The target is a phospholipase C/D domain-containing protein from Bacillales.

Target sequence: MGSRIMHLIIANKIADSLAIKDKASFLIGGIAPDAVPAKDTSHFFKGEVQNYTRYIDYQGFLHTYRSQRESYYVLGYFTHLIADDIWLQGFNLAWLKNRMEADEGLYKLYHHDFRLLNGKLLEYYGVKDELRNWLSIQPTIMDLQEVKASEVEQFIPSALGDMEYDQDALDEKLHVFTFDQIVGYIETSADKGLIHLKPILT

Starting binder sequence: SLLEKIAGLAQSLKTFQKEYRLQDPRFRKAFLETYSWTFSEMVEKFEKTSDDPEELKELKKIKKKFNKILKKLQ

Predicted structure:
Amino acid sequence: MGSRIMHLIIANKIADSLAIKDKASFLIGGIAPDAVPAKDTSHFFKGEVQNYTRYIDYQGFLHTYRSQRESYYVLGYFTHLIADDIWLQGFNLAWLKNRMEADEGLYKLYHHDFRLLNGKLLEYYGVKDELRNWLSIQPTIMDLQEVKASEVEQFIPSALGDMEYDQDALDEKLHVFTFDQIVGYIETSADKGLIHLKPILT
Amino acid sequence: SLLEKIAGLAQSLKTFQKEYRLQDPRFRKAFLETYSWTFSEMVEKFEKTSDDPEELKELKKIKKKFNKILKKLQ
Repeated sequence: MGSRIMHLIIANKIADSLAIKDKASFLIGGIAPDAVPAKDTSHFFKGEVQNYTRYIDYQGFLHTYRSQRESYYVLGYFTHLIADDIWLQGFNLAWLKNRMEADEGLYKLYHHDFRLLNGKLLEYYGVKDELRNWLSIQPTIMDLQEVKASEVEQFIPSALGDMEYDQDALDEKLHVFTFDQIVGYIETSADKGLIHLKPILT
Repeated sequence: SLLEKIAGLAQSLKTFQKEYRLQDPRFRKAFLETYSWTFSEMVEKFEKTSDDPEELKELKKIKKKFNKILKKLQ
């Protein structure tokens, strides 16, 4: 799925477009589904990979938490699920799953590319200092059945750690993805998140 | 079976196409290349290992559906 930095950038783009008032809580919600080991539950997965029916039920998430739809934390969580479904449909189901099962070396290169992308994307979008500042502001985090507030709070330092990179990481060529593919993914995910949030917030 | 996987990939493409719109050309290019490559690889493997007329007829239907969706996404 997308990295923590990708999700922060996607959430930041959505928050700016909608003038989200509690942006700190929205951004933290945008990384919350990854804060736990039981990612099948936190991501609302349904269907099966083997027959290409696997998807993320983000409408089911929103229904489950319908009484909390005014929570910017819940809405940030929702945009994370949308973005991960796009990744699942656009990259993972089509080829990544089969290739990584056949080639452990590709699995390592895949995760290495995510580390390289952190700096490349923060520099490209110019949002490193802005995101670091928002992550330092105390958010409103909720206990959800799938993810506890304490687990998300303990996860924030990991997101801050992803913003540490050197010039070598900026210069190293990606091995699995092209940079344009990832920028396209981020823009697509932000656009879809906006489409889903506009009716809720307006 | 491999034929079921090929059919599943084509259905996945159809499902995603109607939700995504593919407005960003960089993601559209990556998406089209990924699906095209994977589909072709699986079809080649199936054609090398099967000579069942009914399966090959079904494969032809799936190939037509897949290519039609790809054209719409370009």

All structures and binding outcomes described here were computed predictions, not measurements.

The first step, G8M, probably made no difference to binding. Gly8, in the binder's first helix, had only grazed target Asn51 and Tyr52, whereas methionine lay against both. Other contacts came and went, including a lost hydrogen bond from binder Tyr35 to the backbone of target Gln89, so gains and losses may have cancelled. The starting sequence remained the working design.

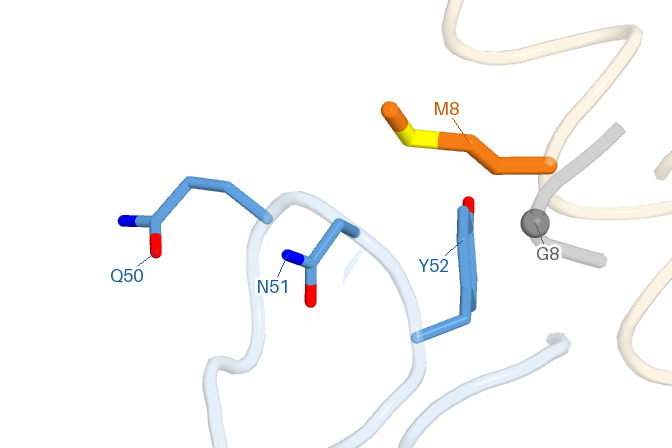
G8M with target Gln50, Asn51 and Tyr52, showing the old residue in gray, the new one in orange and the target's residues in blue. In every panel, a dashed line is a polar contact in that particular model; the text goes by what most predictions agree on, which may be fewer bonds.

The complex bearing L9K was likely tighter than that of the working design. Leu9 had rested against target Tyr52 and Ala94. Lysine kept the Tyr52 contact and formed hydrogen bonds to target Asn98 and the backbone of Leu93 and Ala94. Its hydrocarbon stem apparently stood in for leucine while its amine reached polar groups that leucine could not engage. L9K was carried forward.

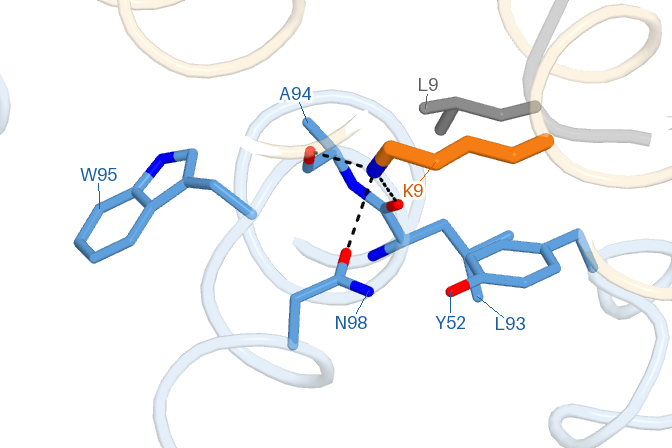
L9K with target Tyr52, Leu93, Ala94 and Asn98.

With D24H, predicted binding came out far weaker than for the working design. Asp24, in the loop between the binder's helices, had sat against target Gly184 and Glu187. The variant could not be placed reliably on the target, but a ring may be too bulky for so close an approach.

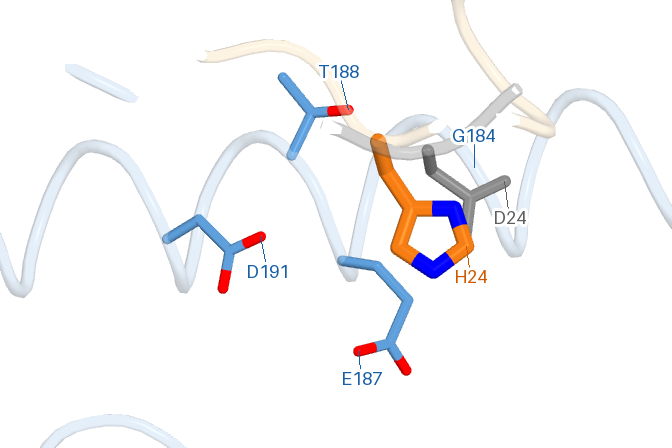
D24H beside target Gly184, Glu187, Thr188 and Asp191.

K9T was a probable impairment and gave no dependable model of the complex. Threonine is short and branched, and presumably could not reach the target backbone and Asn98 as Lys9 had.

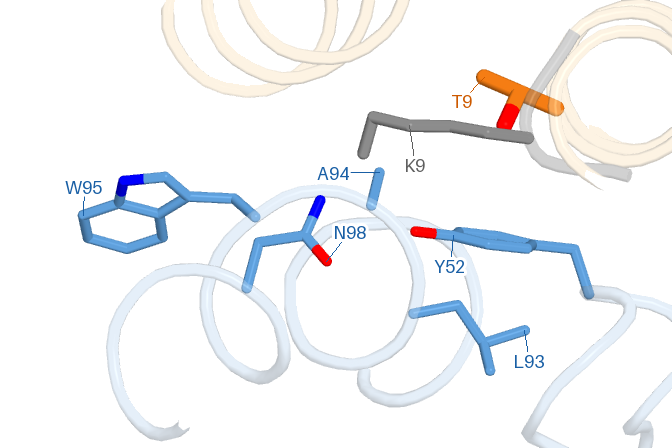
K9T with target Tyr52, Leu93, Ala94 and Asn98.

The binder bearing R26L likely formed a much looser complex than the working design. Arg26, early in the second helix, had leaned on target Asp180. Leucine removed a positive charge beside this acidic residue, a plausible cost, although the variant's placement was uncertain.

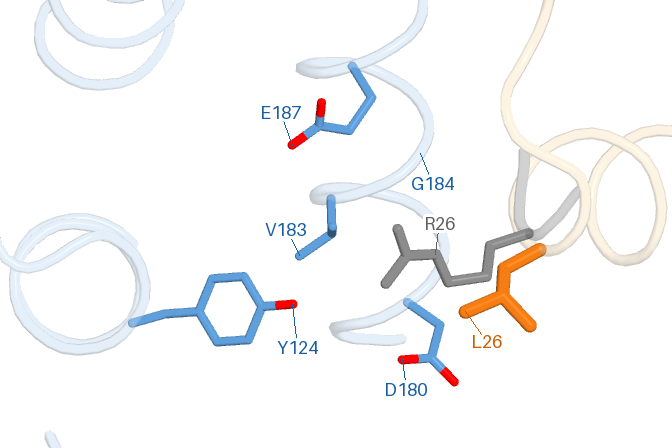
R26L near target Tyr124, Asp180, Val183 and Glu187.

With R26P, computed binding came out far weaker, and no clear binding mode emerged. Besides giving up the arginine that met target Asp180, the mutation introduced a residue that restricts the backbone and may have distorted the second helix.

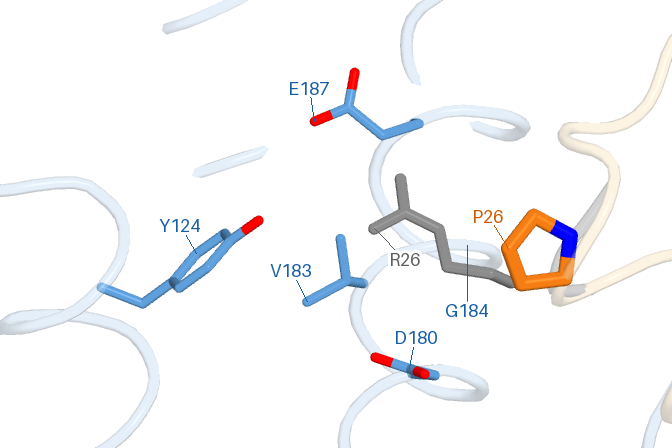
R26P near target Tyr124, Asp180, Val183 and Glu187.

D24A probably impaired binding severely, leaving the binder without a trustworthy placement. Since small alanine fared badly as well as histidine, bulk alone was an unlikely explanation. Aspartate often stabilizes turns and helix starts, and may have shaped the binder's loop to fit target Gly184 and Glu187.

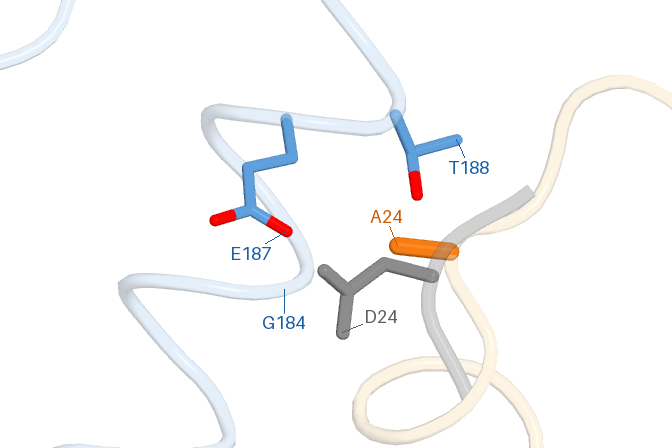
D24A beside target Gly184, Glu187 and Thr188.

The complex with K9Y was likely far looser than that of the working design, and its geometry was unresolved. Tyrosine can donate a hydrogen bond, but its rigid ring presumably could not follow lysine's path to the backbone of target Leu93 and Ala94.

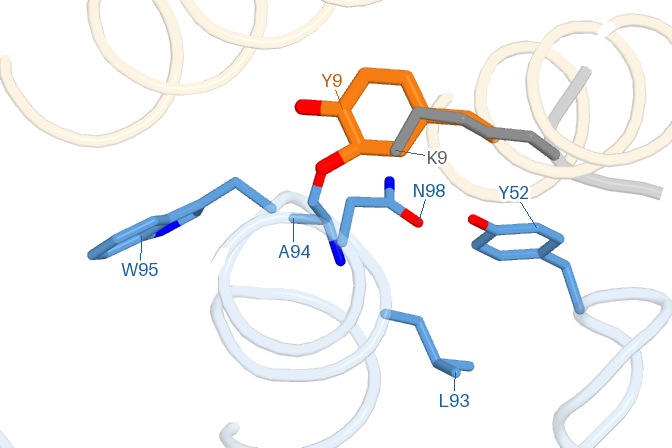
K9Y with target Tyr52, Leu93, Ala94 and Asn98.

With F27I, modelled binding came out weaker. Binder Phe27 had occupied a largely nonpolar site formed by target Ile86, Gly90, Phe91, Gly184, Tyr185 and Thr188. The glycines leave room for a broad ring, which the smaller isoleucine may have failed to replace, although no reliable structure was obtained to show this.

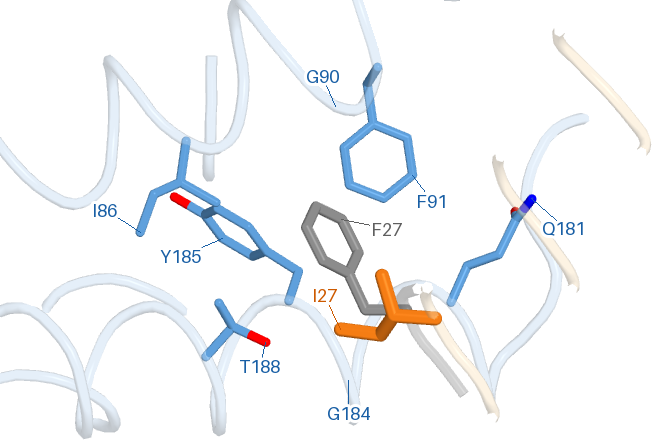
F27I among target Ile86, Gly90, Phe91, Gly184 and Tyr185.

Y20K was probably a major impairment, and the variant had no well-defined position on the target. Binder Tyr20 made no consistent target contact in the working design, so the contacts did not explain this result.

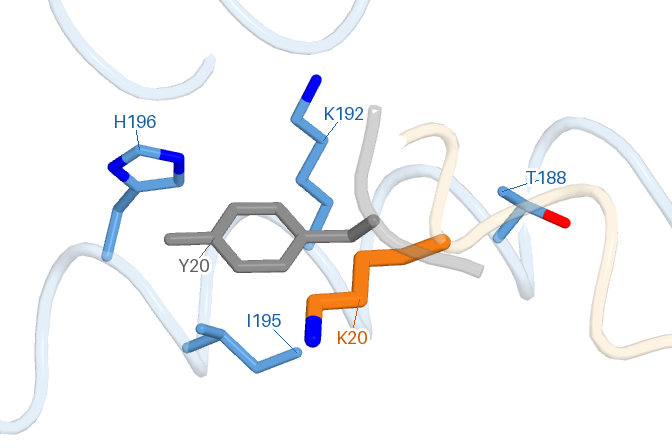
Y20K, with the variant superimposed on the earlier design's pose, near target Thr188, Lys192, Ile195 and His196.

The binder carrying F27L likely held the target more loosely than the working design did, with no convincing arrangement of the two. Leucine is hydrophobic and suits a helix, so this step, together with F27I, suggested that the site favored the size and flat face of phenylalanine.

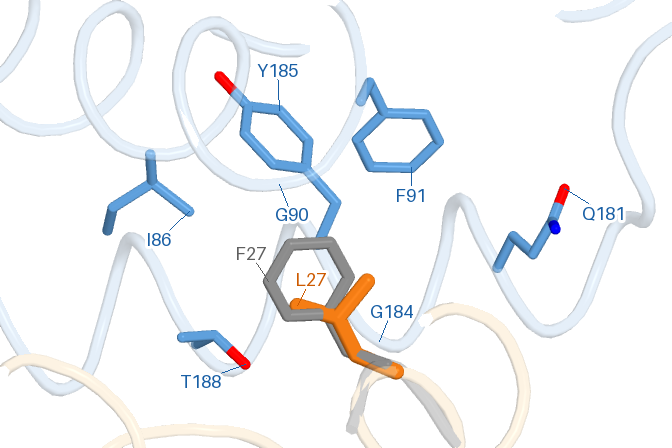
F27L among target Ile86, Gly90, Phe91, Gly184 and Tyr185.

With G8Q, predicted binding came out weaker. Glutamine settled against target Tyr52, but neighboring binder Lys9 lost its hydrogen bond to target Asn98, which may have outweighed the added packing. Methionine had been tolerated at this position, though in a binder that did not yet contain Lys9.

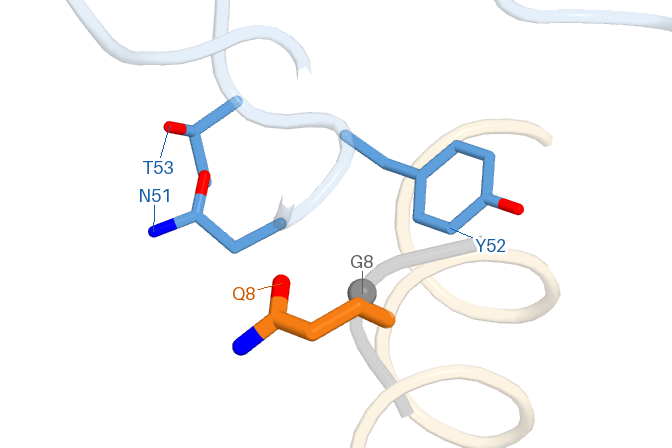
G8Q with target Asn51, Tyr52 and Thr53.

R26K probably weakened binding greatly, and the complex could not be modelled with confidence. Lysine preserved the positive charge, so charge alone seemed insufficient near target Asp180. Taken with leucine and proline, it pointed to a need for arginine's reach or its flat guanidinium group.

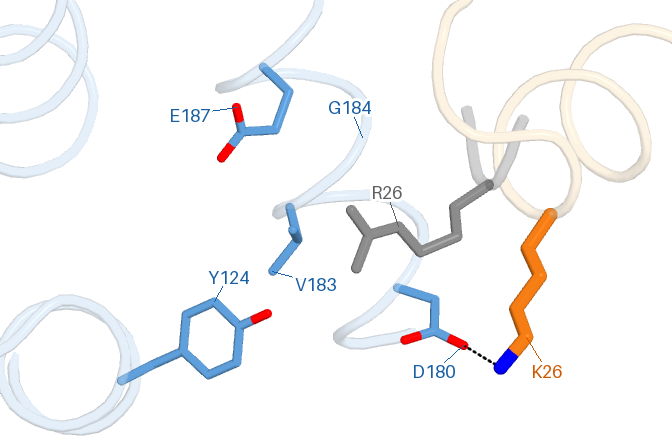
R26K near target Tyr124, Asp180, Val183 and Glu187.

The complex bearing F31V was likely much tighter than that of the working design. Phe31, in the binder's second helix, had touched target Gly90 and Ala94, while valine touched only Gly90. No new contact accounted for the gain, but the smaller side chain may have relieved crowding against the target backbone. F31V joined L9K in the working design.

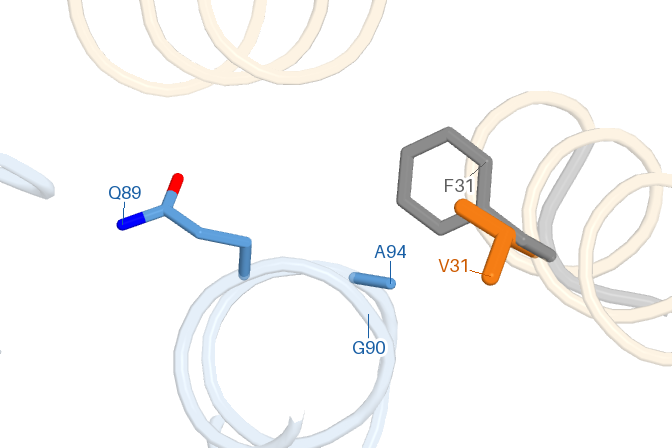
F31V opposite target Gln89, Gly90 and Ala94.

With Q23Y, computed binding came out stronger than for the updated working design. Gln23, in the binder's loop, had contacted target Thr188, and tyrosine retained that contact while extending to target Ile86. Binder Phe27 no longer met Thr188, but the new ring plausibly covered more of the nonpolar surface beside it. Q23Y was also carried forward.

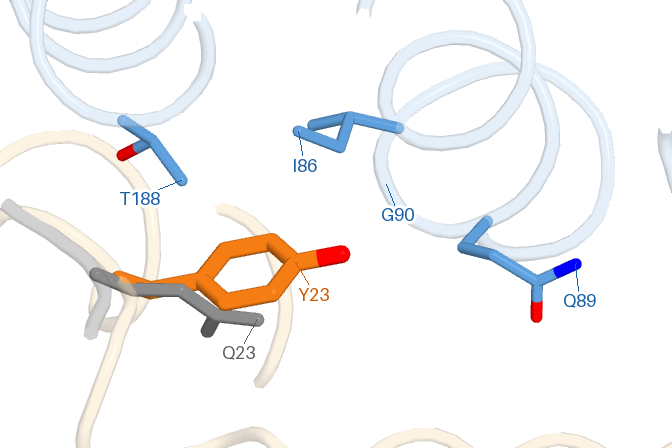
Q23Y with target Ile86, Gln89, Gly90 and Thr188.

K9V was probably a large setback for binding. Valine only brushed target Tyr52 and made none of lysine's hydrogen bonds to Leu93, Ala94 and Asn98. Binder Thr38 also parted from target Asn98, and a new contact between binder Trp37 and target Trp95 apparently did not compensate. This again suggested that position 9 needed both length and a flexible polar end.

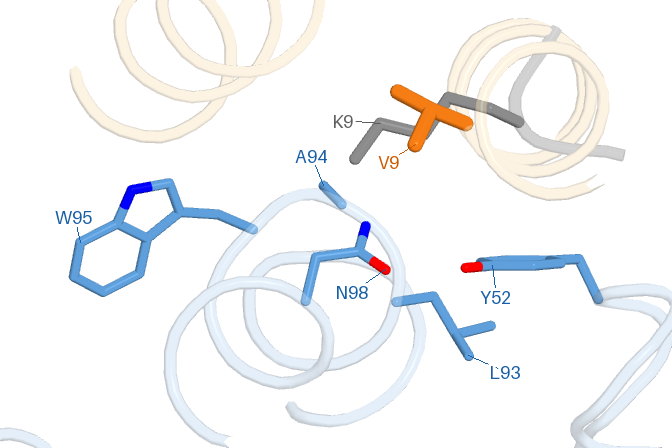
K9V with target Tyr52, Leu93, Ala94 and Asn98.

The binder bearing M42S likely formed a looser complex than the working design. Met42, in the second helix, had lain against target Tyr52, whereas serine scarcely reached Asn51 or Tyr52. The binder shifted: its Lys9 exchanged hydrogen bonds to the backbone of target Leu93 and Ala94 for bonding to that of Tyr52, and its Lys5 gained a salt bridge to target Glu48. Methionine's long nonpolar side chain may therefore have helped hold the earlier alignment.

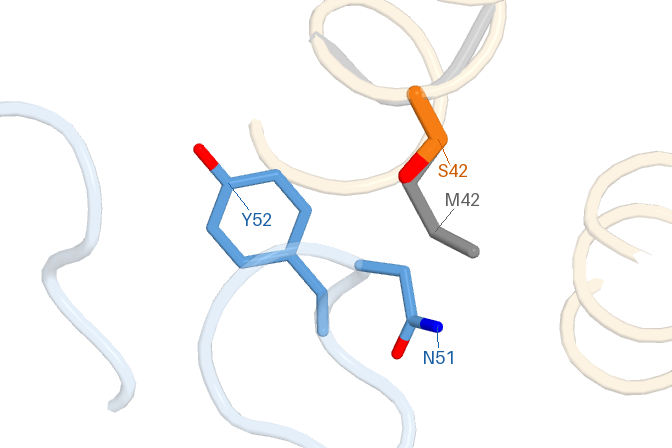
M42S, with the old binder superimposed on the new pose, beside target Asn51 and Tyr52.

With W37N, predicted binding came out far weaker. Binder Trp37 had rested on target Arg99, while asparagine met target Trp95 instead. The binder moved here too, and its Lys9 lost both the packing on target Tyr52 and the hydrogen bond to the Leu93 backbone. New contacts, including binder Leu22 with target Ile195, seemingly could not replace these or the broad ring that tryptophan had offered to arginine.

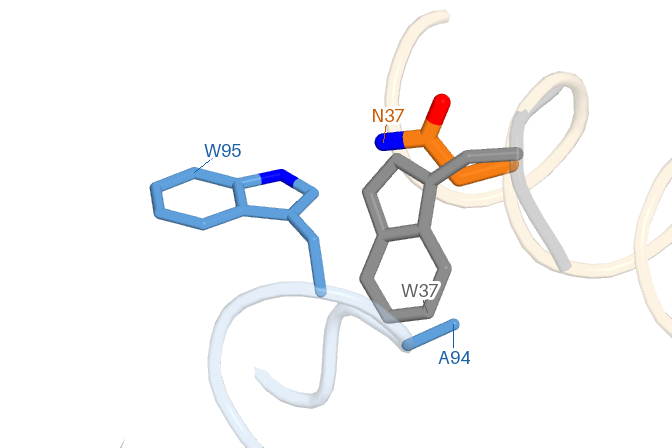
W37N, with the old binder superimposed on the new pose, beside target Ala94 and Trp95.

The best design overall combined L9K, Q23Y and F31V. It had a confidently modelled interface and was predicted to bind far better than the starting binder.

Final binder sequence: SLLEKIAGKAQSLKTFQKEYRLYDPRFRKAVLETYSWTFSEMVEKFEKTSDDPEELKELKKIKKKFNKILKKLQ

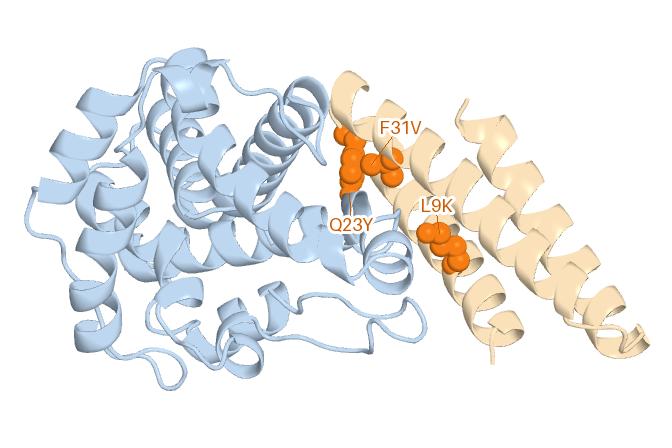
The whole final complex, with the target in pale blue, the binder in pale orange and the side chains changed by L9K, Q23Y and F31V as orange spheres.

Overall, the predictions favored a binder that engaged both the target's helices and its loops. Against the helices, they favored aromatic rings at binder positions 27 and 23, near target Ile86, with a compact valine at position 31 over target Gly90. Binder Asp24 and Arg26, facing the target stretch from Asp180 to Glu187, were strongly preferred to every replacement tried. Along the loops, the predictions favored lysine at binder position 9, bonding to target Asn98 and the backbone of Leu93 and Ala94, supported by binder Met42 on target Tyr52 and binder Trp37 on nearby target Arg99. Salt bridges from binder Glu19 and Glu41 to target Lys192 and Arg99, respectively, appeared in the final model but were not tested by mutation.

The predictions argued against short or aromatic side chains at binder position 9, aliphatic ones at 27, a bulky ring at 31 and small polar ones at 37 or 42. They also favored keeping Tyr20 over lysine, despite its lack of steady contact, and gave no reason to enlarge Gly8, where added packing did not improve expected binding.